# Fitting a helical minibinder to the strands of an LGFP repeat protein

A binder that lies across β-strands must cover their exposed hydrophobic side chains while leaving no buried polar group without a partner. This site, on an LGFP repeat-containing protein from Microbacterium, posed that problem with a mixture of aromatic, aliphatic and charged residues. The structures and binding outcomes described here were all predicted, and no experimental measurement stands behind them.

Target sequence: QYPTGPVVCGKLQDGCYQNFQGGAISWTESTGAWETHGVIRTYWRAQDFERGEMGYPTGAVKQMSDAAEQSFQGGTARWDAQTDSVSLIR

Starting binder sequence: MITEKEVKESLKNIFNAYVAGEKDKALKIIISLMNNFKSKELAMMLLQIAGFAAEMDPKDPKLVKELKKMIDETEKDLIEDVKRRAQ

The predicted pose of the binder on its target:
Amino acid sequence: QYPTGPVVCGKLQDGCYQNFQGGAISWTESTGAWETHGVIRTYWRAQDFERGEMGYPTGAVKQMSDAAEQSFQGGTARWDAQTDSVSLIR
Amino acid sequence: MITEKEVKESLKNIFNAYVAGEKDKALKIIISLMNNFKSKELAMMLLQIAGFAAEMDPKDPKLVKELKKMIDETEKDLIEDVKRRAQ
């Protein structure tokens, strides 16, 4: 993966990130460092990234046979394989 | 709490993985290492390693030497943080 720019800090909650062509690593003191990519990251972008209801990621993607989930400060993003859609579970 | 030995081992593994062209492996180790520290400055240093190494040609000795320099500088600061927290 290629970086898509330098490390950026000073974001909401004093967060930092490094973008790559395939995703990004986001960090805050309270959440730690987590990678986002694919359909869950696309959903997060549509929800205005850390500025929206979701906040920052708080865990790694958990891959299941029929779904994928990733926790965020505001809830868990869940991709459902059958509907091919992502939703936020509170 | 992460030890000085574990910091050194993690950084060695990061370097070796990048030189071997195993960038995804190295990145996972960087993320894991970042989660042992709370300092924004240390997080920035580790992210900068990831950003530099992501576009690095591992066959270019000038770039590999620069990566080693960045890692050595970061190691010094990580070890200092570990020592401060252990006292």

The 87-residue binder faced the site with helices 2 and 3. Its L27, A50 and A54 lay against target F20, its L47 reached target V7, Y17, Q18 and I25, and its K40 formed a salt bridge with target D14. Each variant was compared with the parent sequence, meaning the best design up to that point.

## M34Y+Q48A

Here was the takeaway for M34Y+Q48A: predicted binding deteriorated sharply, and no reliable pose emerged. In the parent sequence, M34 of helix 2 had rested on target W27 and A33, and Q48 of helix 3 on target V7. A rigid ring may have fitted less well than flexible methionine, or alanine may have left V7 uncovered.

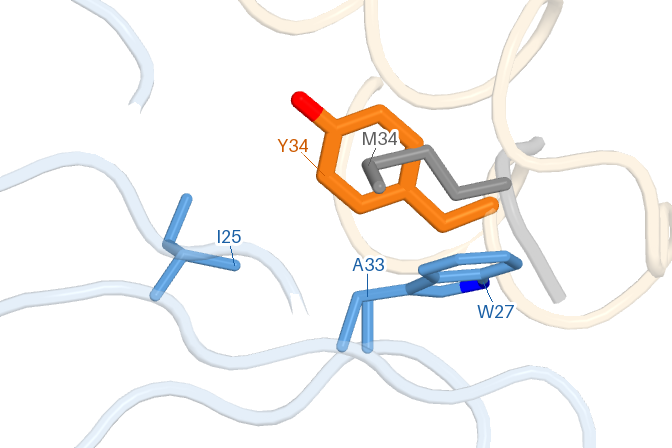
M34Y beside target I25, W27 and A33, with the old side chain gray, the new one orange and target residues blue. Here and below, any dashes link polar atoms that lie close in one sampled model; the text follows the consensus of the predictions, so the two can differ.

## I29T+I31V+E55D+I79L

Variant I29T+I31V+E55D+I79L was predicted to enhance affinity and became the parent sequence. On helix 2, the smaller V31 kept target I25 and exchanged A33 for W34. On helix 3, D55 grazed target T4 and Q21, where glutamate had made no lasting contact. Positions 29 and 79 stayed off the target, and binder L47 lost target Y17. Shorter side chains at 31 and 55 may have fitted better, but neither mutation was tested alone.

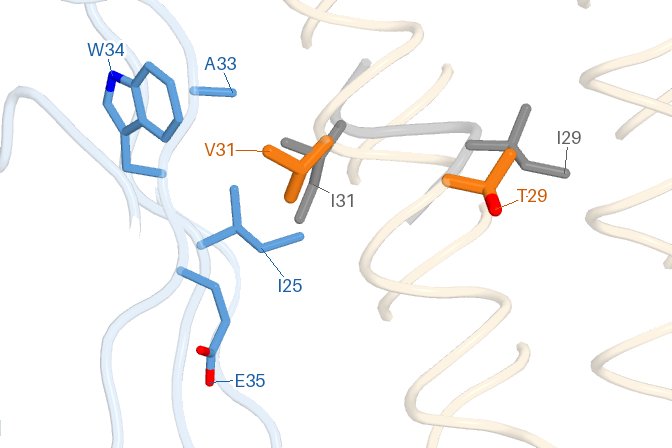
I31V and I29T with target I25, A33, W34 and E35.

## A50V+G51M

Predicted affinity after A50V+G51M was greatly reduced, with no dependable pose. These small helix 3 residues had only brushed target I25 and Q18, respectively. The helix probably passed too close to the strands to admit the added bulk.

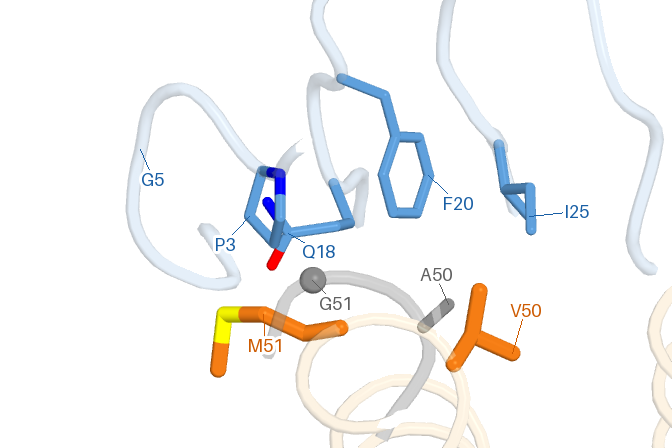
G51M and A50V with target P3, G5, Q18, F20 and I25.

## M56N+V64A

For M56N+V64A, the takeaway was that predicted binding improved, and this variant became the parent sequence. Neither loop position 56 nor helix 4 position 64 touched the target steadily, before or after. Elsewhere, binder L47 gained target C16 and Y17, and binder D55 gained target F20. In this design D55 also packed against target T4 and Q21 and hydrogen-bonded to the Q21 backbone. The effect was presumably indirect, perhaps a resettling of helix 3.

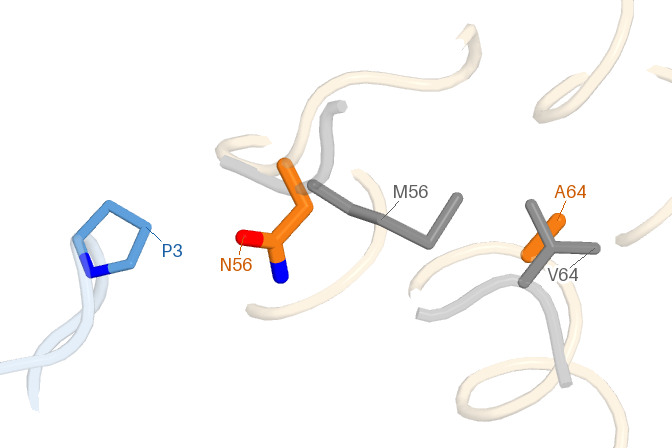
M56N and V64A with target P3.

## L27Q+K38I

Variant L27Q+K38I was predicted to lower affinity. On helix 2, Q27 kept leucine's contact with target F20 and added E35, while loop position 38 still only skimmed target W27 and E29. Binder V31 lost target W34. A polar amide was plausibly a poorer neighbor for the F20 ring, although K38I may have contributed.

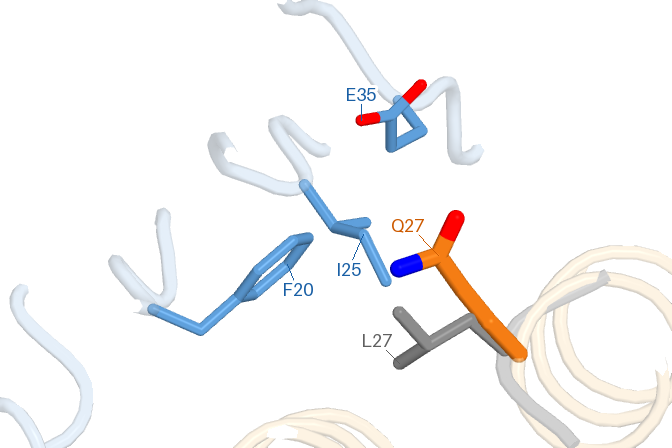
L27Q with target F20, I25 and E35.

## N35F+D55Y

Modelled affinity after N35F+D55Y fell steeply, and the binder found no convincing pose. N35 of helix 2 had hydrogen-bonded to the backbone of target A33, and D55 to that of target Q21. Large rings in place of both short polar side chains probably sacrificed these anchors.

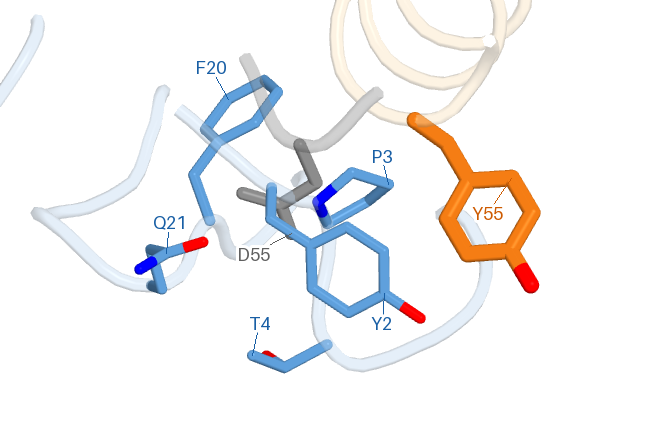
D55Y with target Y2, P3, T4, F20 and Q21.

## N35D+K38R+A43T+Q48Y

The takeaway for N35D+K38R+A43T+Q48Y was a severe deterioration in predicted binding. R38 still grazed target W27 and E29, and on helix 3, T43 and Y48 kept target W27 and V7, respectively. D35, however, lost the hydrogen bond to target A33, perhaps because a carboxylate cannot donate one as an amide can. Binder V31, M34 and L47 also lost target W34, W27 and C16, respectively.

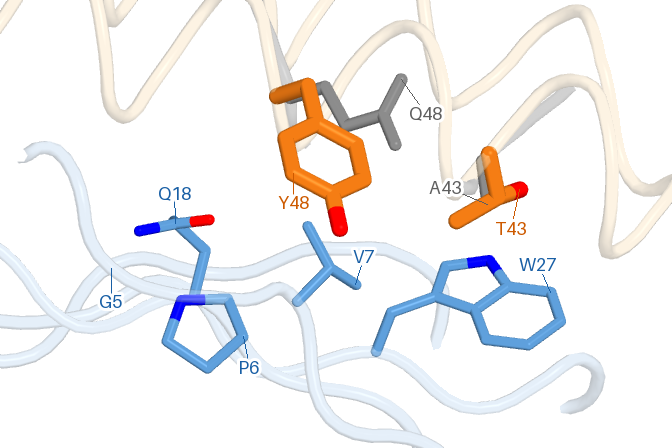
Q48Y and A43T with target G5, P6, V7, Q18 and W27.

## L47I+D55M

Variant L47I+D55M was computed to be strongly affinity-lowering. From the middle of helix 3, L47 had spanned target V7, C16, Y17, Q18 and I25; isoleucine, which branches nearer the backbone, kept only V7 and Q18. M55 traded aspartate's contacts and hydrogen bond for target P3. New helix 2 contacts with target I25, G32 and A33 evidently did not compensate.

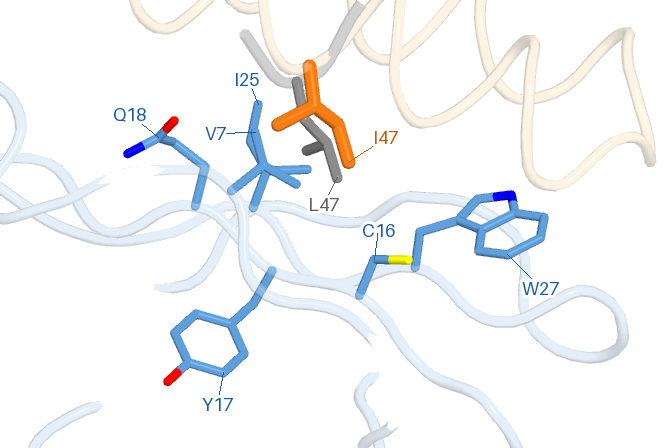
L47I with target V7, C16, Y17, Q18, I25 and W27.

## L47Q+N56K

Expected affinity after L47Q+N56K was much reduced. Q47 gained a hydrogen bond to the backbone of target I25 but gave up C16 and Y17, while position 56 remained off the target. Binder M34 lost target W27, and binder K40 lost its packing on target D14 and C16. The new bond seemed a poor exchange for leucine's hydrophobic fit.

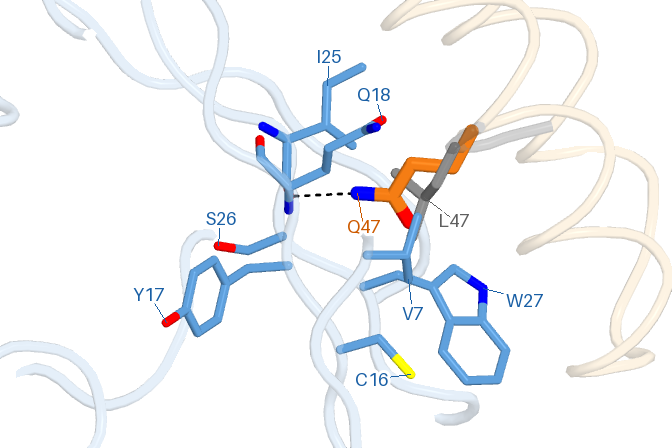
L47Q with target V7, C16, Y17, Q18, I25, S26 and W27.

## L27M+A43K+M44Y+L47F

Here was the takeaway for L27M+A43K+M44Y+L47F: modelled binding deteriorated badly, leaving no trustworthy pose. Besides changing the partner of target F20, the mutations enlarged A43 against target W27, M44 against target C9, and the central L47. Crowding along helix 3 was a likely cause.

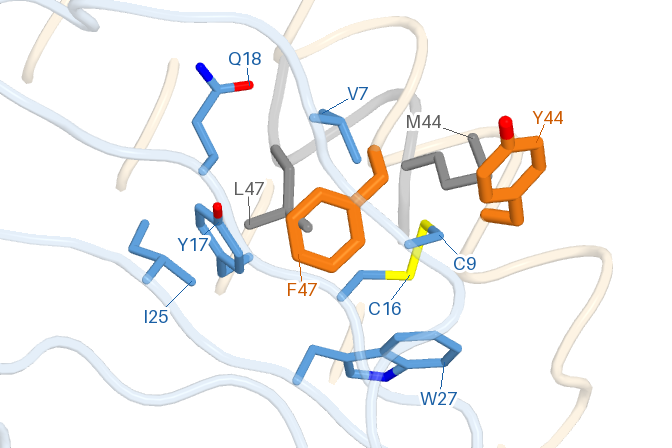
L47F and M44Y with target V7, C9, C16, Y17, Q18, I25 and W27.

## A43Y+L47Y+F52Y+D55N

Variant A43Y+L47Y+F52Y+D55N was predicted to lower affinity drastically and could not be placed reliably. Tyrosines at 43 and 47, a helical turn apart, may have overfilled the space beside target W27 and I25. F52 had only brushed target T4, and D55N removed the charge near target Q21; their shares in the loss were unknown.

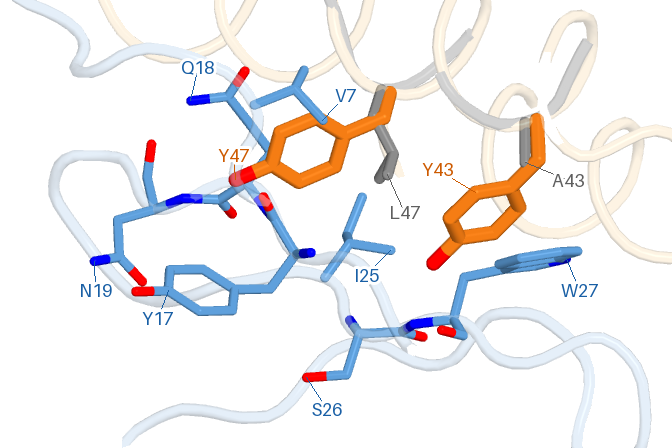
L47Y and A43Y, laid onto the parent sequence's pose, with target V7, Y17, Q18, N19, I25, S26 and W27.

## F15Y+Q48N

Predicted affinity after F15Y+Q48N was essentially unchanged, and the parent sequence was retained. Position 15, on helix 1, stayed off the target. The shorter N48 only grazed target V7 and Q18, and binder D55 lost its packing on target Q21. Close contact between position 48 and V7 therefore appeared dispensable.

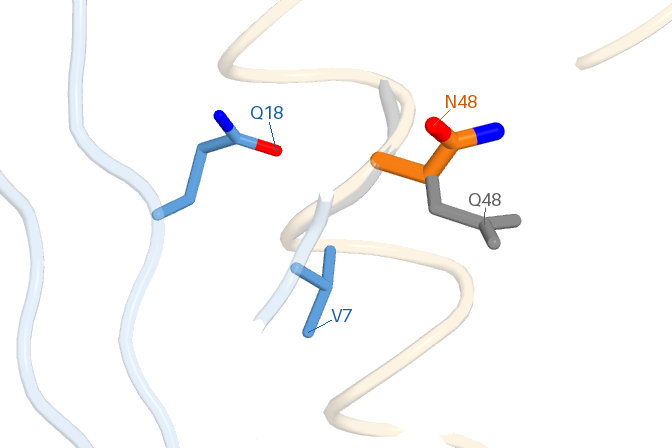
Q48N with target V7 and Q18.

## L27M+N35V+K38F+A54V

The takeaway for L27M+N35V+K38F+A54V was far weaker predicted binding, without a credible pose. Valine could not supply N35's hydrogen bond to target A33, and both L27 and A54, which flanked target F20, were reshaped. Either change, or the new ring at loop position 38, could have upset the fit.

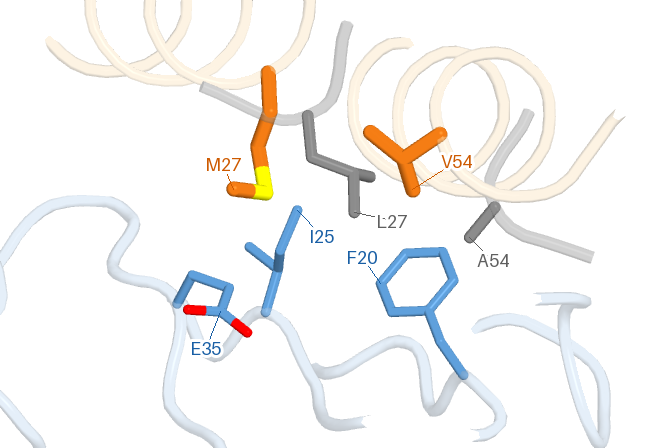
L27M and A54V with target F20, I25 and E35.

## D24K+V31L+L47V+F52I

Variant D24K+V31L+L47V+F52I was modelled as markedly affinity-lowering. V47 reached only target Q18, which suggested that valine was too short for this site. L31 kept target I25 but traded W34 for A33, I52 met target P3, and position 24 stayed clear. Binder L27 slid from target F20 to I25 and E35, and binder M44 gained target C16, consistent with a shifted interface.

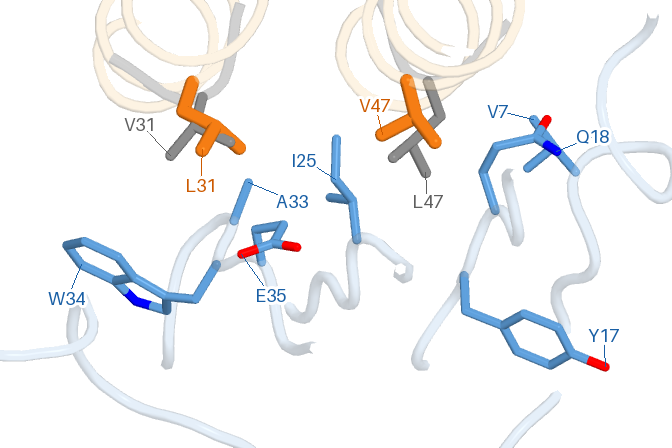
L47V and V31L with target V7, Y17, Q18, I25, A33, W34 and E35.

## V31F+S39R+K40R+D55M

Computed affinity after V31F+S39R+K40R+D55M was far lower, with no well-defined pose. K40 of helix 3 had laid its chain along target C9, C16 and W27 while pairing with D14. Arginine preserved the charge but not the shape. Added bulk at 31 and at loop position 39, near target I25 and W27, or the removal of D55 could equally have been responsible.

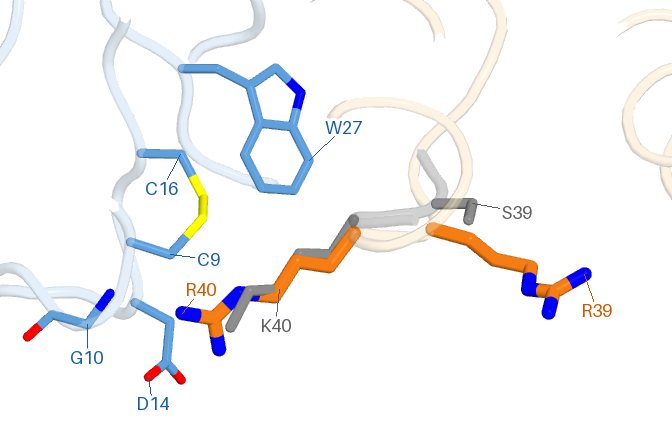
K40R and S39R with target C9, G10, D14, C16 and W27.

## L27E+V31I+N35Q+K38N

For L27E+V31I+N35Q+K38N, the takeaway was a large drop in predicted binding. Q35 kept the hydrogen bond to target A33 and added W34, I31 exchanged target W34 for E35, and N38 settled on target E29. E27 still touched target F20, placing a charge beside a nonpolar ring. Although binder A50 gained F20, binder D55 lost both F20 and Q21, including its hydrogen bond. Disruption around F20 was a plausible explanation.

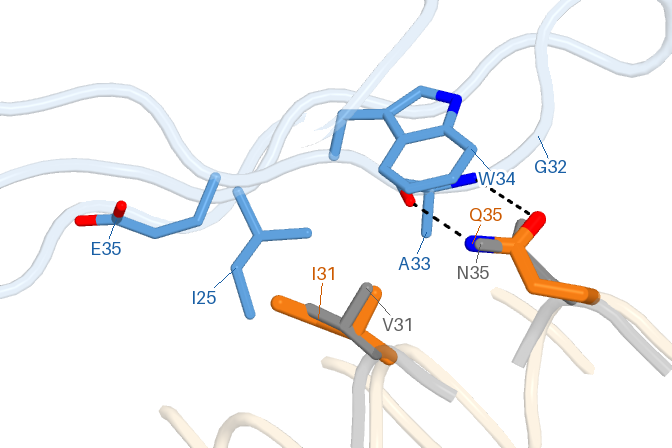
V31I and N35Q with target I25, G32, A33, W34 and E35.

## K40N+D55W

Variant K40N+D55W was predicted to lower affinity greatly. The short, neutral N40 kept only target W27, losing C9, C16 and the salt bridge to D14. W55 packed against target F20 and Q21 but lost T4 and the hydrogen bond, and binder V31 moved from target W34 to A33. Aromatic packing apparently could not replace the lost polar anchors.

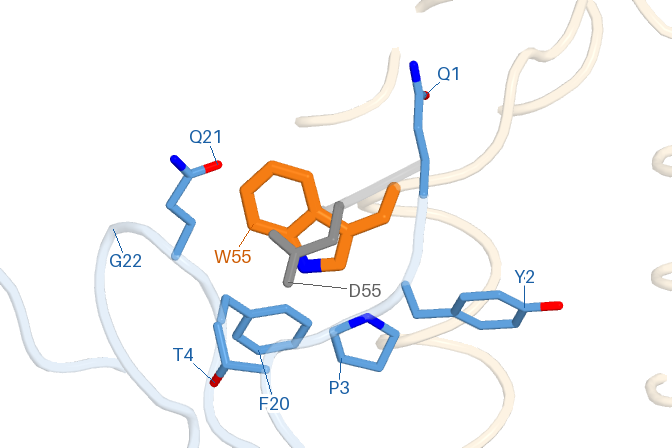
D55W with target Q1, Y2, P3, T4, F20, Q21 and G22.

## N35L+D55S

Predicted affinity after N35L+D55S was sharply reduced. L35 packed against target G32 and W34 instead of hydrogen-bonding to A33. S55 gave up target T4, F20 and Q21 for a backbone-to-backbone hydrogen bond with target Q1. Neither new arrangement could be judged alone, but together they seemed a poor substitute for the parent sequence's side-chain hydrogen bonds.

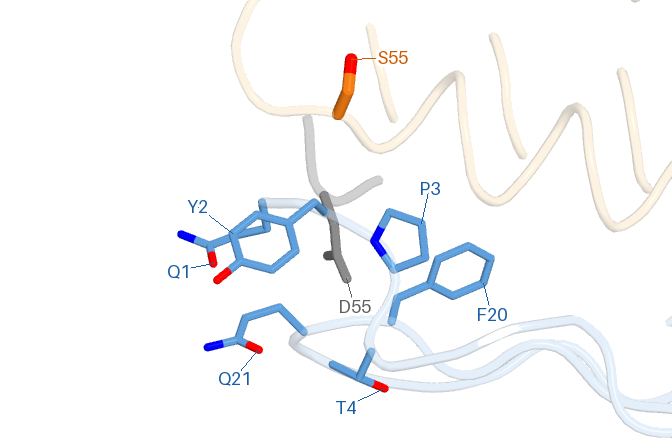
D55S with target Q1, Y2, P3, T4, F20 and Q21.

## The resulting binder

The best design carried I29T+I31V+E55D+M56N+V64A+I79L. It was predicted to bind far better than the starting binder, and its interface was modelled with confidence.

Final binder sequence: MITEKEVKESLKNIFNAYVAGEKDKALKTIVSLMNNFKSKELAMMLLQIAGFAADNDPKDPKLAKELKKMIDETEKDLLEDVKRRAQ

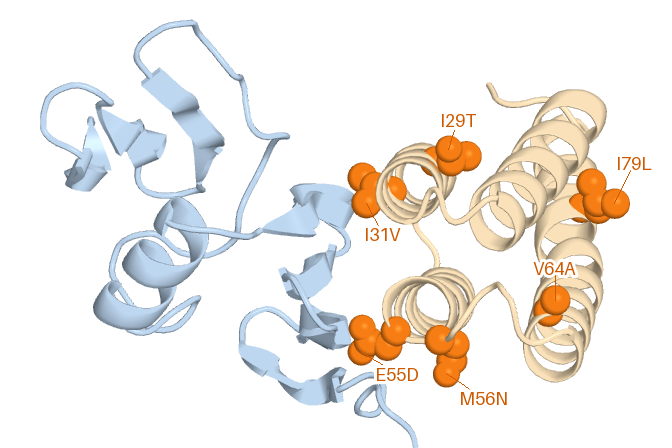
The final complex, with the target pale blue, the binder pale orange and side chains that differ from the start as orange spheres.

## What the target asks of a binder

The predictions favored leucine at binder position 47, spanning target V7, C16, Y17, Q18 and I25. Around it they favored modest hydrophobic side chains: L27 and A54 on target F20, V31 on I25 and W34, M34 and A43 on W27, and M44 on C9. They also favored three polar anchors: K40 paired with target D14, N35 bonded to the A33 backbone, and D55 bonded to the Q21 backbone. Position 48 tolerated a shorter amide.

Because every variant combined mutations, these preferences remained inferences. The predictions argued against bulk at binder positions 43, 50, 51 and 54, polar residues at 27, any of the tested replacements for L47, and trading a polar anchor for extra hydrophobic surface.